User: The target is the PTS fructose transporter subunit IIB from Psychromonas sp.

Target sequence: MSYKYLVYNLKDETKDHKMKKILAVTACTAGVAHTYMAAKILEKKAKERGLEIKVEKQGANGIDGRITQQDVEEASGIIFATDVGVTEMERFEGLVSVQGKVKDGIK

Starting minibinder: NNVDIYKEHRRYYREFERALKNGDGEEFFEIKIEMMLFVLENDLSKEERELFIDMEDYFDREFDRLKEEEDEDQ

Modelled complex:
């Protein structure tokens, strides 16, 4: 396997172990629709940047897309797109994190 | 090839200003997402991340203030 050949043909976001896995949690008190809308935006923007992303949606009906311990071990960081109250927050201790609160959008 | 964090910080600042001036909450949220992805993608140091977190906090407060003024006028 020609390691140098692969390096020459990759951009930073597509280098071997430089393709980052990002986690996110969405949880909006405004409702399920806002929670899933936030998740779709995260997925779209991450794909545009060449990033792998897994988004956990938390709501009244439970958790959709639950982040596993393996996901945490593989991830470079996590985005909390939440208003407050992330369930089982201890799973994410030690991860680099940033928070972007979902505001009630002006339509 | 080095990421110019101060240039990017100024770019996001202007984008946030525009979204705030337009009252466009969806645009405001999309800019947050793009900025947070930028921060994590480029492995910024804690000090560097704080520059972007501080800016986000500022604009969140400004957005909240505008929402409160709008609600009071109703």
């Amino acid at each position: 396997m020609s390691y140098k050949y692969l390096v020459y043909n990759l951009k930073d976001e597509t280098k071997d172990h430089k393709m980052k896995k990002i986690l996110a949690v969405t949880a909006c008190t405004a409702g399920v629709a806002h929670t899933y809308m936030a998740a779709k935006i995260l997925e779209k923007k991450a794909k545009e940047r060449g990033l792998e992303i897994k988004v956990e949606k938390q709501g009244a009906n439970g958790i959709d897309g639950r982040i596993t311990q393996q996901d945490v071990e593989e991830a470079s960081g996590i985005i909390f797109a939440t208003d407050v109250g992330v369930t089982e927050m201890e799973r994410f201790e030690g991860l680099v994190s940033v928070q972007g609160k979902v505001k009630d959008g002006i339509k | 090839n080095n990421v110019d964090i101060y240039k990017e910080h100024r770019r996001y600042y202007r984008e946030f200003e525009r979204a705030l001036k337009n009252g466009d909450g969806e645009e405001f949220f999309e800019i947050k997402i793009e900025m947070m992805l930028f921060v994590l993608e480029n492995d910024l140091s804690k000090e560097e991340r704080e520059l972007f977190i501080d800016m986000e906090d500022y604009f969140d407060r400004e957005f909240d203030r505008l929402k409160e003024e709008e609600d009071e006028d109703q």

Model: None of these binders has been made or assayed, so every structure and binding effect here is a prediction.

User: What does F38A do to the starting design?

Model: It is predicted to leave binding about the same. Phe38, on the binder's second helix, only grazes the target's Arg49, as does alanine, so the ring seems to add little. The starting design remains the reference, the best so far, against which each step is compared.

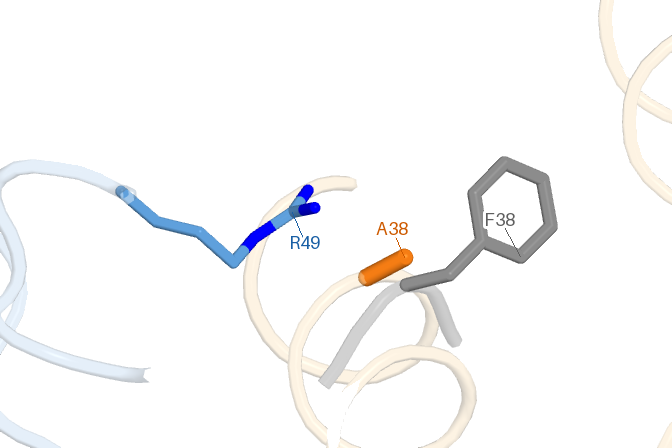
F38A beside the target's Arg49, with the old side chain gray, the new one orange and target residues blue. These views use one predicted model apiece and draw its polar contacts as dashes; some don't hold up in repeat predictions, and the text doesn't count them.

User: What about E34D+E72A?

Model: The pair is predicted to improve binding and becomes the reference. On the second helix, Glu34 forms a salt bridge with the target's Lys45, whereas the shorter Asp34 pairs with the target's Arg49. The binder's Leu37 also gains contact with the target's Ile22. Position 72, on the third helix, has no lasting contact either way. The new charge pairing is a plausible cause, but neither substitution is isolated.

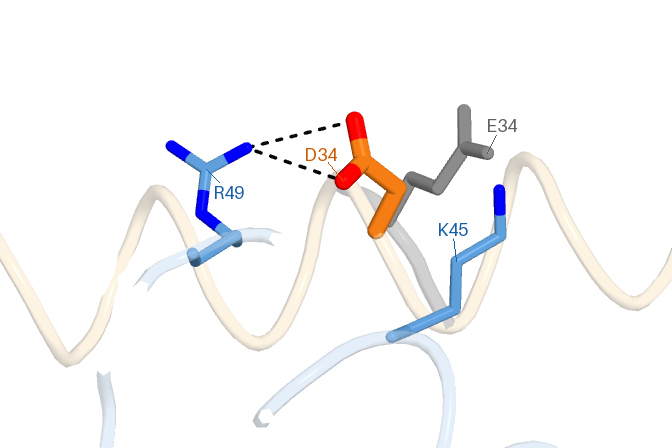
E34D with the target's Lys45 and Arg49.

User: And F38A on this background?

Model: Again the calculation sees little difference, and the reference stays. Both side chains merely brush the target's Arg49, as before.

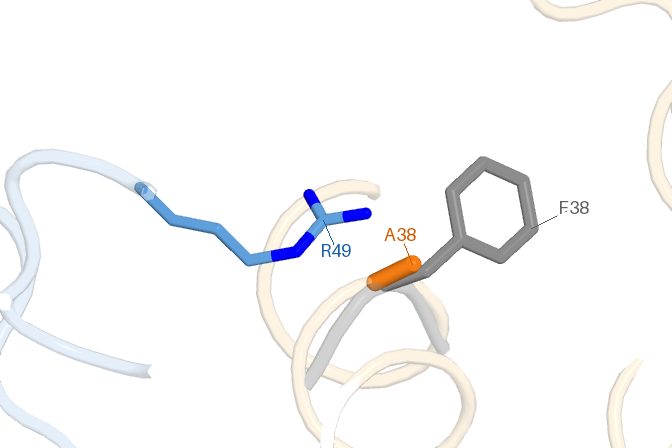
F38A near the target's Arg49, with the old binder laid onto the new pose.

User: How does F38M+E56R fare?

Model: It is predicted to be tolerated, without a gain, and is not kept. Met38 rests more fully against the target's Arg49 than phenylalanine does. On the third helix, Glu56 only skims the target's Gln99, Gly100 and Lys101, while Arg56 hydrogen-bonds to the backbone of Gln99. Added contacts need not raise a design's rank.

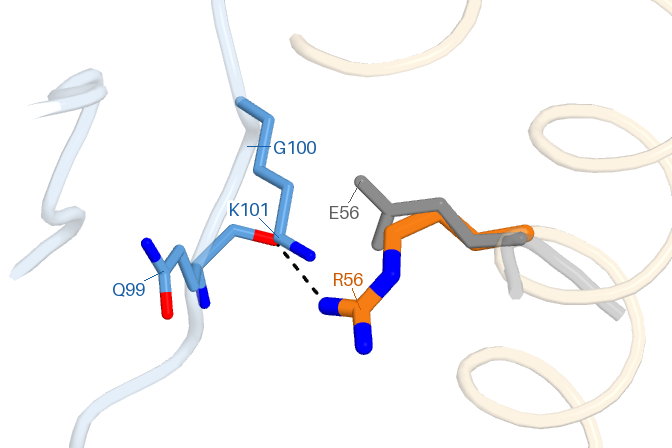
E56R with the target's Gln99, Gly100 and Lys101.

User: What does E56Y do?

Model: This variant is predicted to bind more weakly and is dropped. Tyr56 lies against the target's Gly100 and hydrogen-bonds to the Lys101 backbone, which is more than glutamate does. However, the binder's Met36 loses the target's Gln99, and its Leu37 loses Ile22. Accommodating the rigid ring may disturb the neighboring packing.

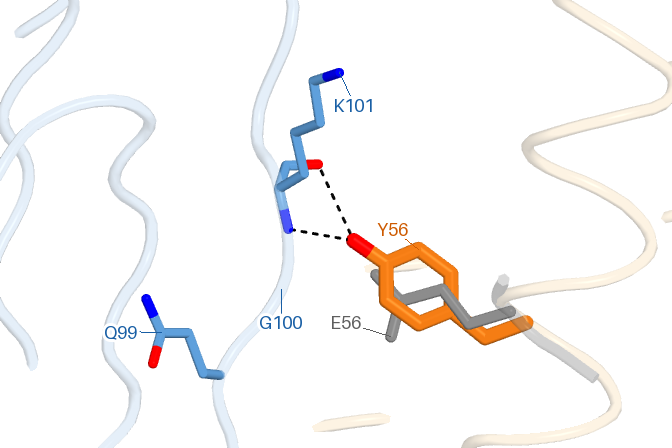
E56Y with the target's Gln99, Gly100 and Lys101.

User: And E26L?

Model: Predicted binding is essentially unchanged, so Glu26 stays. This second-helix glutamate has no persistent partner, and leucine only just reaches the target's Met37 and Ile41, probably burying too little surface to matter.

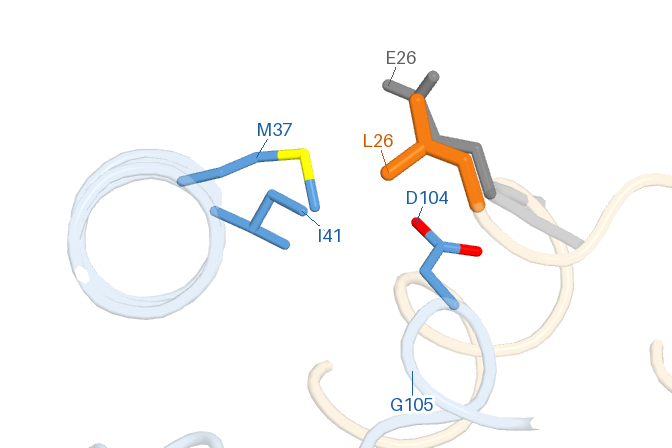
E26L with the target's Met37, Ile41, Asp104 and Gly105.

User: What happens with I53Q?

Model: The calculation favors it, and it joins the reference. Ile53, on the third helix, makes no lasting contact, but glutamine hydrogen-bonds to the backbone of the target's Gln99. The binder's Glu56 also gains a hydrogen bond to the target's Lys101 backbone. An amide plausibly suits this strand because it can satisfy exposed backbone groups, which isoleucine cannot.

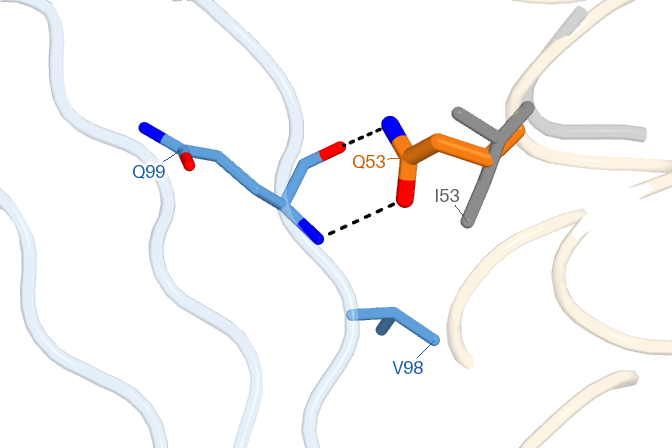
I53Q with the target's Val98 and Gln99.

User: How about L37R?

Model: It is predicted to be severely damaging and is discarded. Leu37, on the second helix, nestles among the target's Lys45, Ala46, Arg49, Leu51 and Ile79. Arginine retains only Arg49 and Leu51, and the pose shifts, with the binder's Phe29 leaving the target's Ala38, Ile41 and Val102 for Leu42 and Ile79. A positive charge probably fits badly in a hydrophobic site rimmed by positive residues.

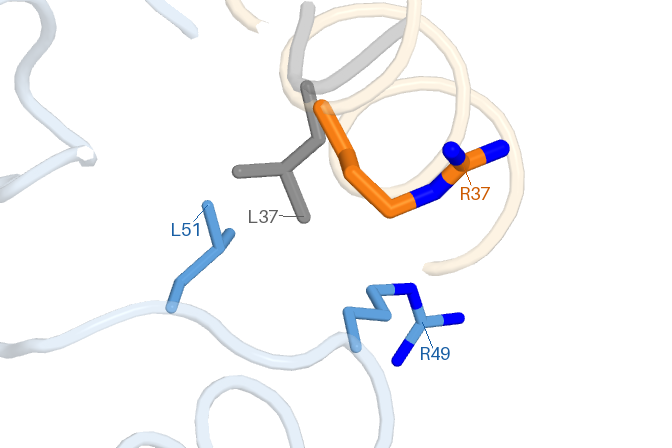
L37R with the target's Arg49 and Leu51, the old binder laid onto the new pose.

User: What does K32Y give?

Model: A design that ranks lower, so Lys32 stays. From the second helix, the lysine touches the target's Gly100 and hydrogen-bonds to the Lys101 backbone. Tyrosine bonds to the backbone of Gln99 and Gly100 instead, while the binder's Met36 loses contact with both. The ring may take space that methionine uses better.

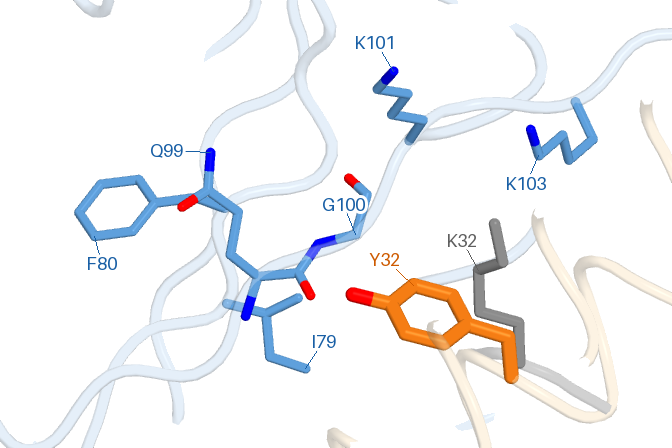
K32Y with the target's Ile79, Phe80, Gln99, Gly100, Lys101 and Lys103.

User: And F29Y+D60E?

Model: Together they are predicted to impair binding, and neither is kept. Tyr29, on the second helix, preserves phenylalanine's contacts with the target's Ala38, Ile41, Val102 and Ile106. On the third helix, position 60 moves from the target's Lys103 to Lys101, and the binder's Glu56 loses its hydrogen bond to Lys101. The cost could come from that rearrangement or from placing a hydroxyl in a nonpolar pocket.

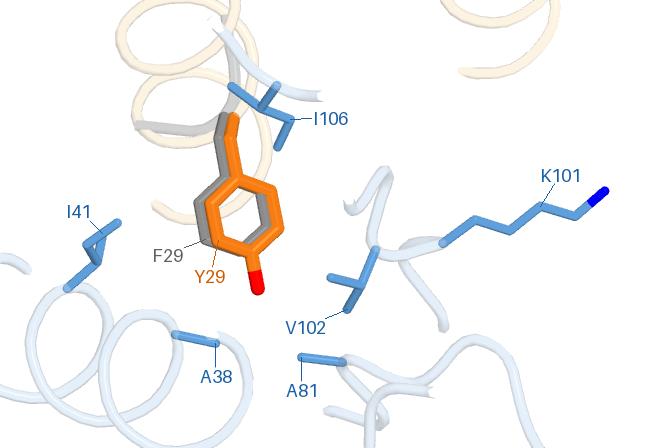
F29Y with the target's Ala38, Ile41, Ala81, Lys101, Val102 and Ile106.

User: What about F38D+D64E?

Model: The calculation disfavors this pair, leaving the reference as it is. Asp38 turns a glancing contact with the target's Arg49 into a salt bridge, but the binder's Leu37 loses the target's Ala46 and Leu51. Glu64, on the third helix, keeps aspartate's bridge to the target's Lys103 while approaching the like-charged Asp104. Lost packing or repulsion may outweigh the new bridge.

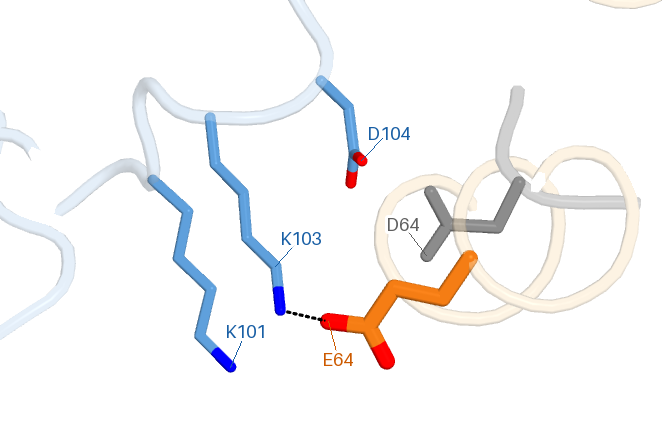
D64E with the target's Lys101, Lys103 and Asp104.

User: How does E41I do?

Model: Binding is predicted to be weaker, so it is set aside. Like Glu41, isoleucine at this second-helix position touches the target's Leu51 and makes a backbone hydrogen bond to its Lys20, but it cannot form the salt bridge to the target's Arg49. The binder's Asp43 also loses its bridge to Lys20. This positive edge appears to prefer an acid.

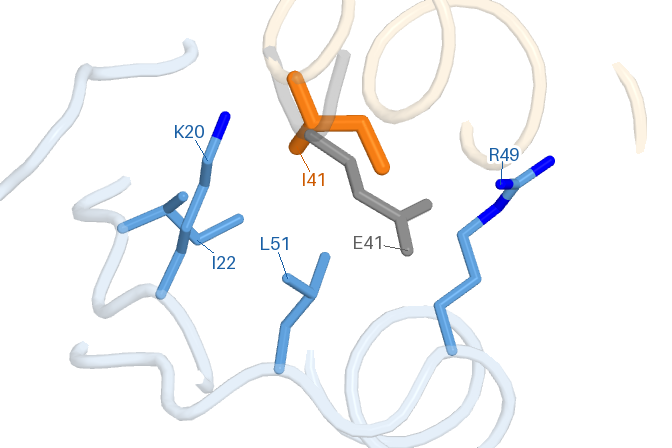
E41I with the target's Lys20, Ile22, Arg49 and Leu51.

User: And K32L+I33L?

Model: This design ranks far lower and is not carried forward. Leu32 gives up lysine's contacts with the target's Gly100 and Lys101 and meets Ile79 and Ala81. Its neighbor moves from the target's Ile41, Leu42 and Lys45 to Lys45 and Ala46. The binder adopts a different pose, so these contacts reflect a new docking arrangement, and neither substitution can be blamed alone.

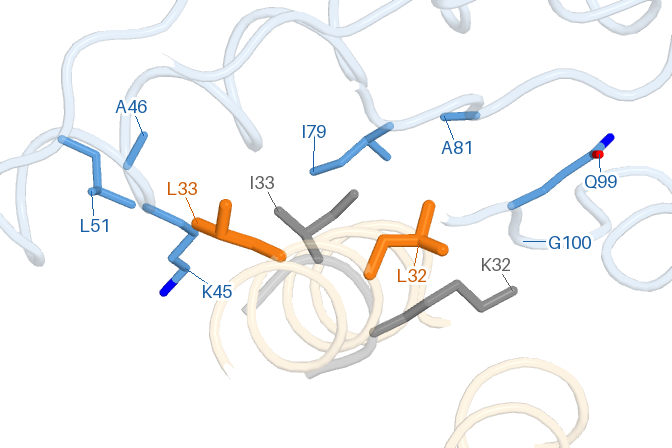
K32L+I33L with the target's Lys45, Ala46, Leu51, Ile79, Ala81, Gln99 and Gly100.

User: What does F28W+E30D do?

Model: It is predicted to impair binding, and the reference stands. On the second helix, Trp28 loses phenylalanine's faint contact with the target's Lys103, and the binder's Phe63 loses that lysine too. Asp30 forms a salt bridge with the target's Lys45 but no longer lies along Ile41 as glutamate does. The bridge may not repay the lost packing, though the two effects are not separated.

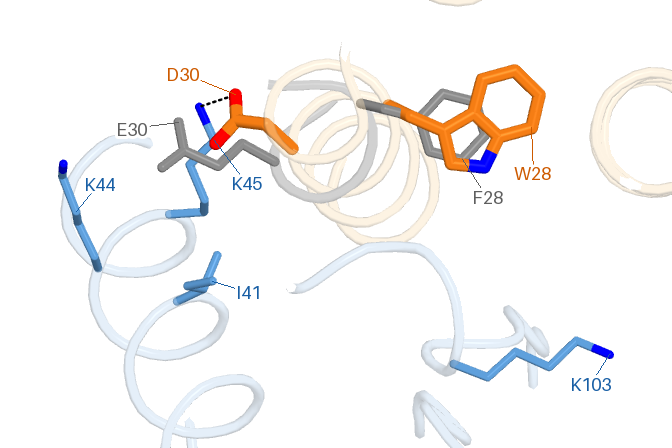
F28W+E30D with the target's Ile41, Lys44, Lys45 and Lys103.

User: How about I33V+Q53E?

Model: The pair ranks about level with the reference and is not adopted. Valine keeps isoleucine's contacts with the target's Ile41, Leu42 and Lys45. Glu53 loses the hydrogen bond to the target's Gln99, while the binder's own Arg49 gains one to the target's Ser97 backbone. That may compensate, and it suggests the Gln53 bond is not indispensable.

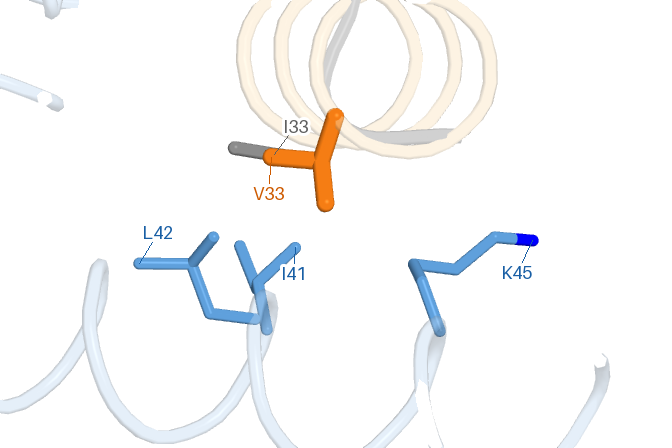
I33V with the target's Ile41, Leu42 and Lys45.

User: And Y12F+D43L?

Model: These are predicted to be damaging and are dropped. Position 12, on the first helix, only brushes the target's Arg49 with either ring. In the loop after the second helix, Leu43 trades aspartate's salt bridge with the target's Lys20 for contact with Met19 and Val96. The binder's Lys32 also loses its backbone partner. The lost bridge is a suspect, but it also disappears in the previous step without a net penalty.

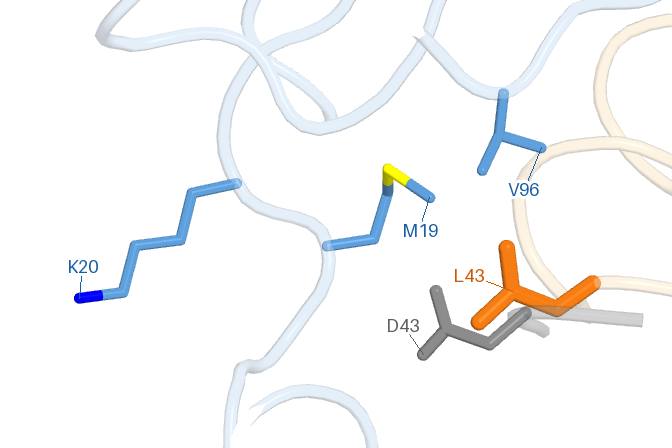
D43L with the target's Met19, Lys20 and Val96.

User: What happens with L40D?

Model: It is predicted to bind far more weakly, so Leu40 stays. From the second helix, this leucine sits against the target's Ile22, Gly77, Ile78, Ile79 and Val98, mostly strand residues. Aspartate keeps only Gly77 of these and makes a backbone hydrogen bond to the target's Lys20. It likely leaves the hydrophobic patch underfilled while bringing a charge where water is scarce.

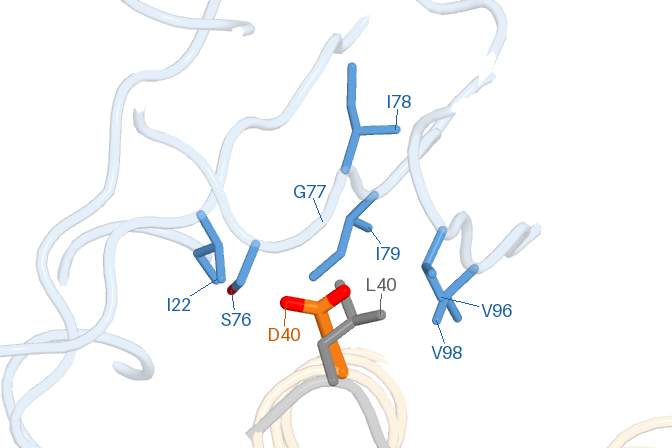
L40D with the target's Ile22, Ser76, Gly77, Ile78, Ile79, Val96 and Val98.

User: What about D34T+E41M?

Model: The calculation disfavors it, and the reference is unchanged. Thr34 still touches the target's Arg49 and Met41 its Leu51, but neither can form the original salt bridge to that arginine. The binder's Leu37 also loses the target's Ala46 and Leu51. Together with E41I, this suggests that the target's Arg49 is best met by negative charge.

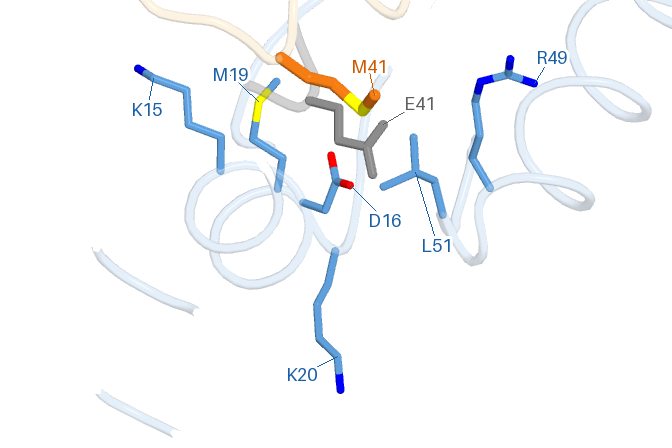
E41M with the target's Lys15, Asp16, Met19, Lys20, Arg49 and Leu51.

User: And I33A+E56Q?

Model: This design is predicted to bind more tightly and becomes the reference. Ala33 keeps only the target's Leu42, giving up Ile41 and Lys45. Gln56 hydrogen-bonds to the target's Gln99 backbone, where glutamate uses that of Lys101. Elsewhere, the binder's Gly23 gains a backbone-to-backbone hydrogen bond with the target's Ile106, and its Glu26 settles against Met37 and Ile41. A smaller residue 33 may let this end of the helix sit closer, but the credit cannot be divided between the substitutions.

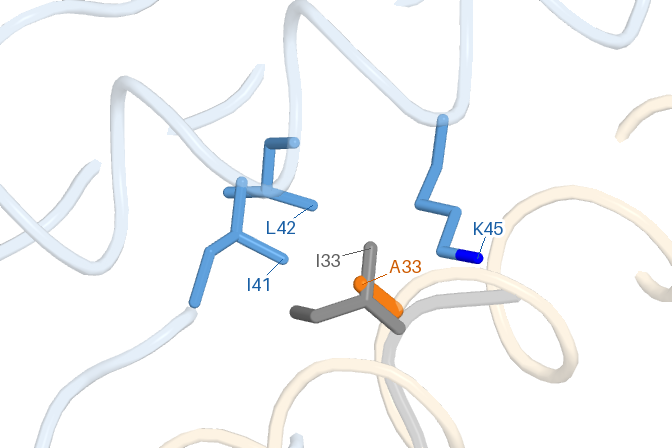
I33A with the target's Ile41, Leu42 and Lys45.

User: Which design is best overall?

Model: The one carrying I33A+E34D+I53Q+E56Q+E72A. It ranks far higher than the start, and its interface is predicted with confidence.

Final sequence: NNVDIYKEHRRYYREFERALKNGDGEEFFEIKADMMLFVLENDLSKEERELFQDMQDYFDREFDRLKEEEDADQ

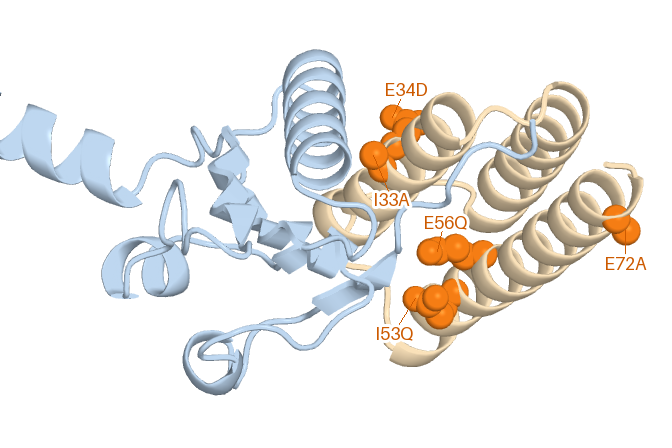
The whole final complex, with the target pale blue, the binder pale orange and side chains that differ from the start as orange spheres.

User: What does this target want from a binder?

Model: The predictions favor a hydrophobic face on the binder's second helix. Leu37 and Leu40 cover the surface around the target's Ile22 and Ile79, and a charged replacement at either ranks far lower. Phe29 sits among the target's Ala38, Ile41 and Val102, and Met36 lies along its strand at Val98 to Gly100, although Met36 is never varied and Phe29 only in a pair. Position 33 accommodates a small nonpolar residue.

Around that core, the calculation favors acids facing the target's positive rim: Asp34 and Glu41 toward its Arg49 and, with weaker evidence, Asp43 toward its Lys20 and Asp64 toward its Lys103. The target's backbone from Gln99 to Lys101 appears to suit flexible polar side chains, such as the binder's Lys32, Gln53 and Gln56.

The predictions argue against charge at binder positions 37 and 40, tyrosine at 32 or 56, a hydrophobic residue at 41, and leucines at 32 and 33 together. Extra hydrogen bonds or salt bridges bring no predicted advantage when they come at the expense of core packing.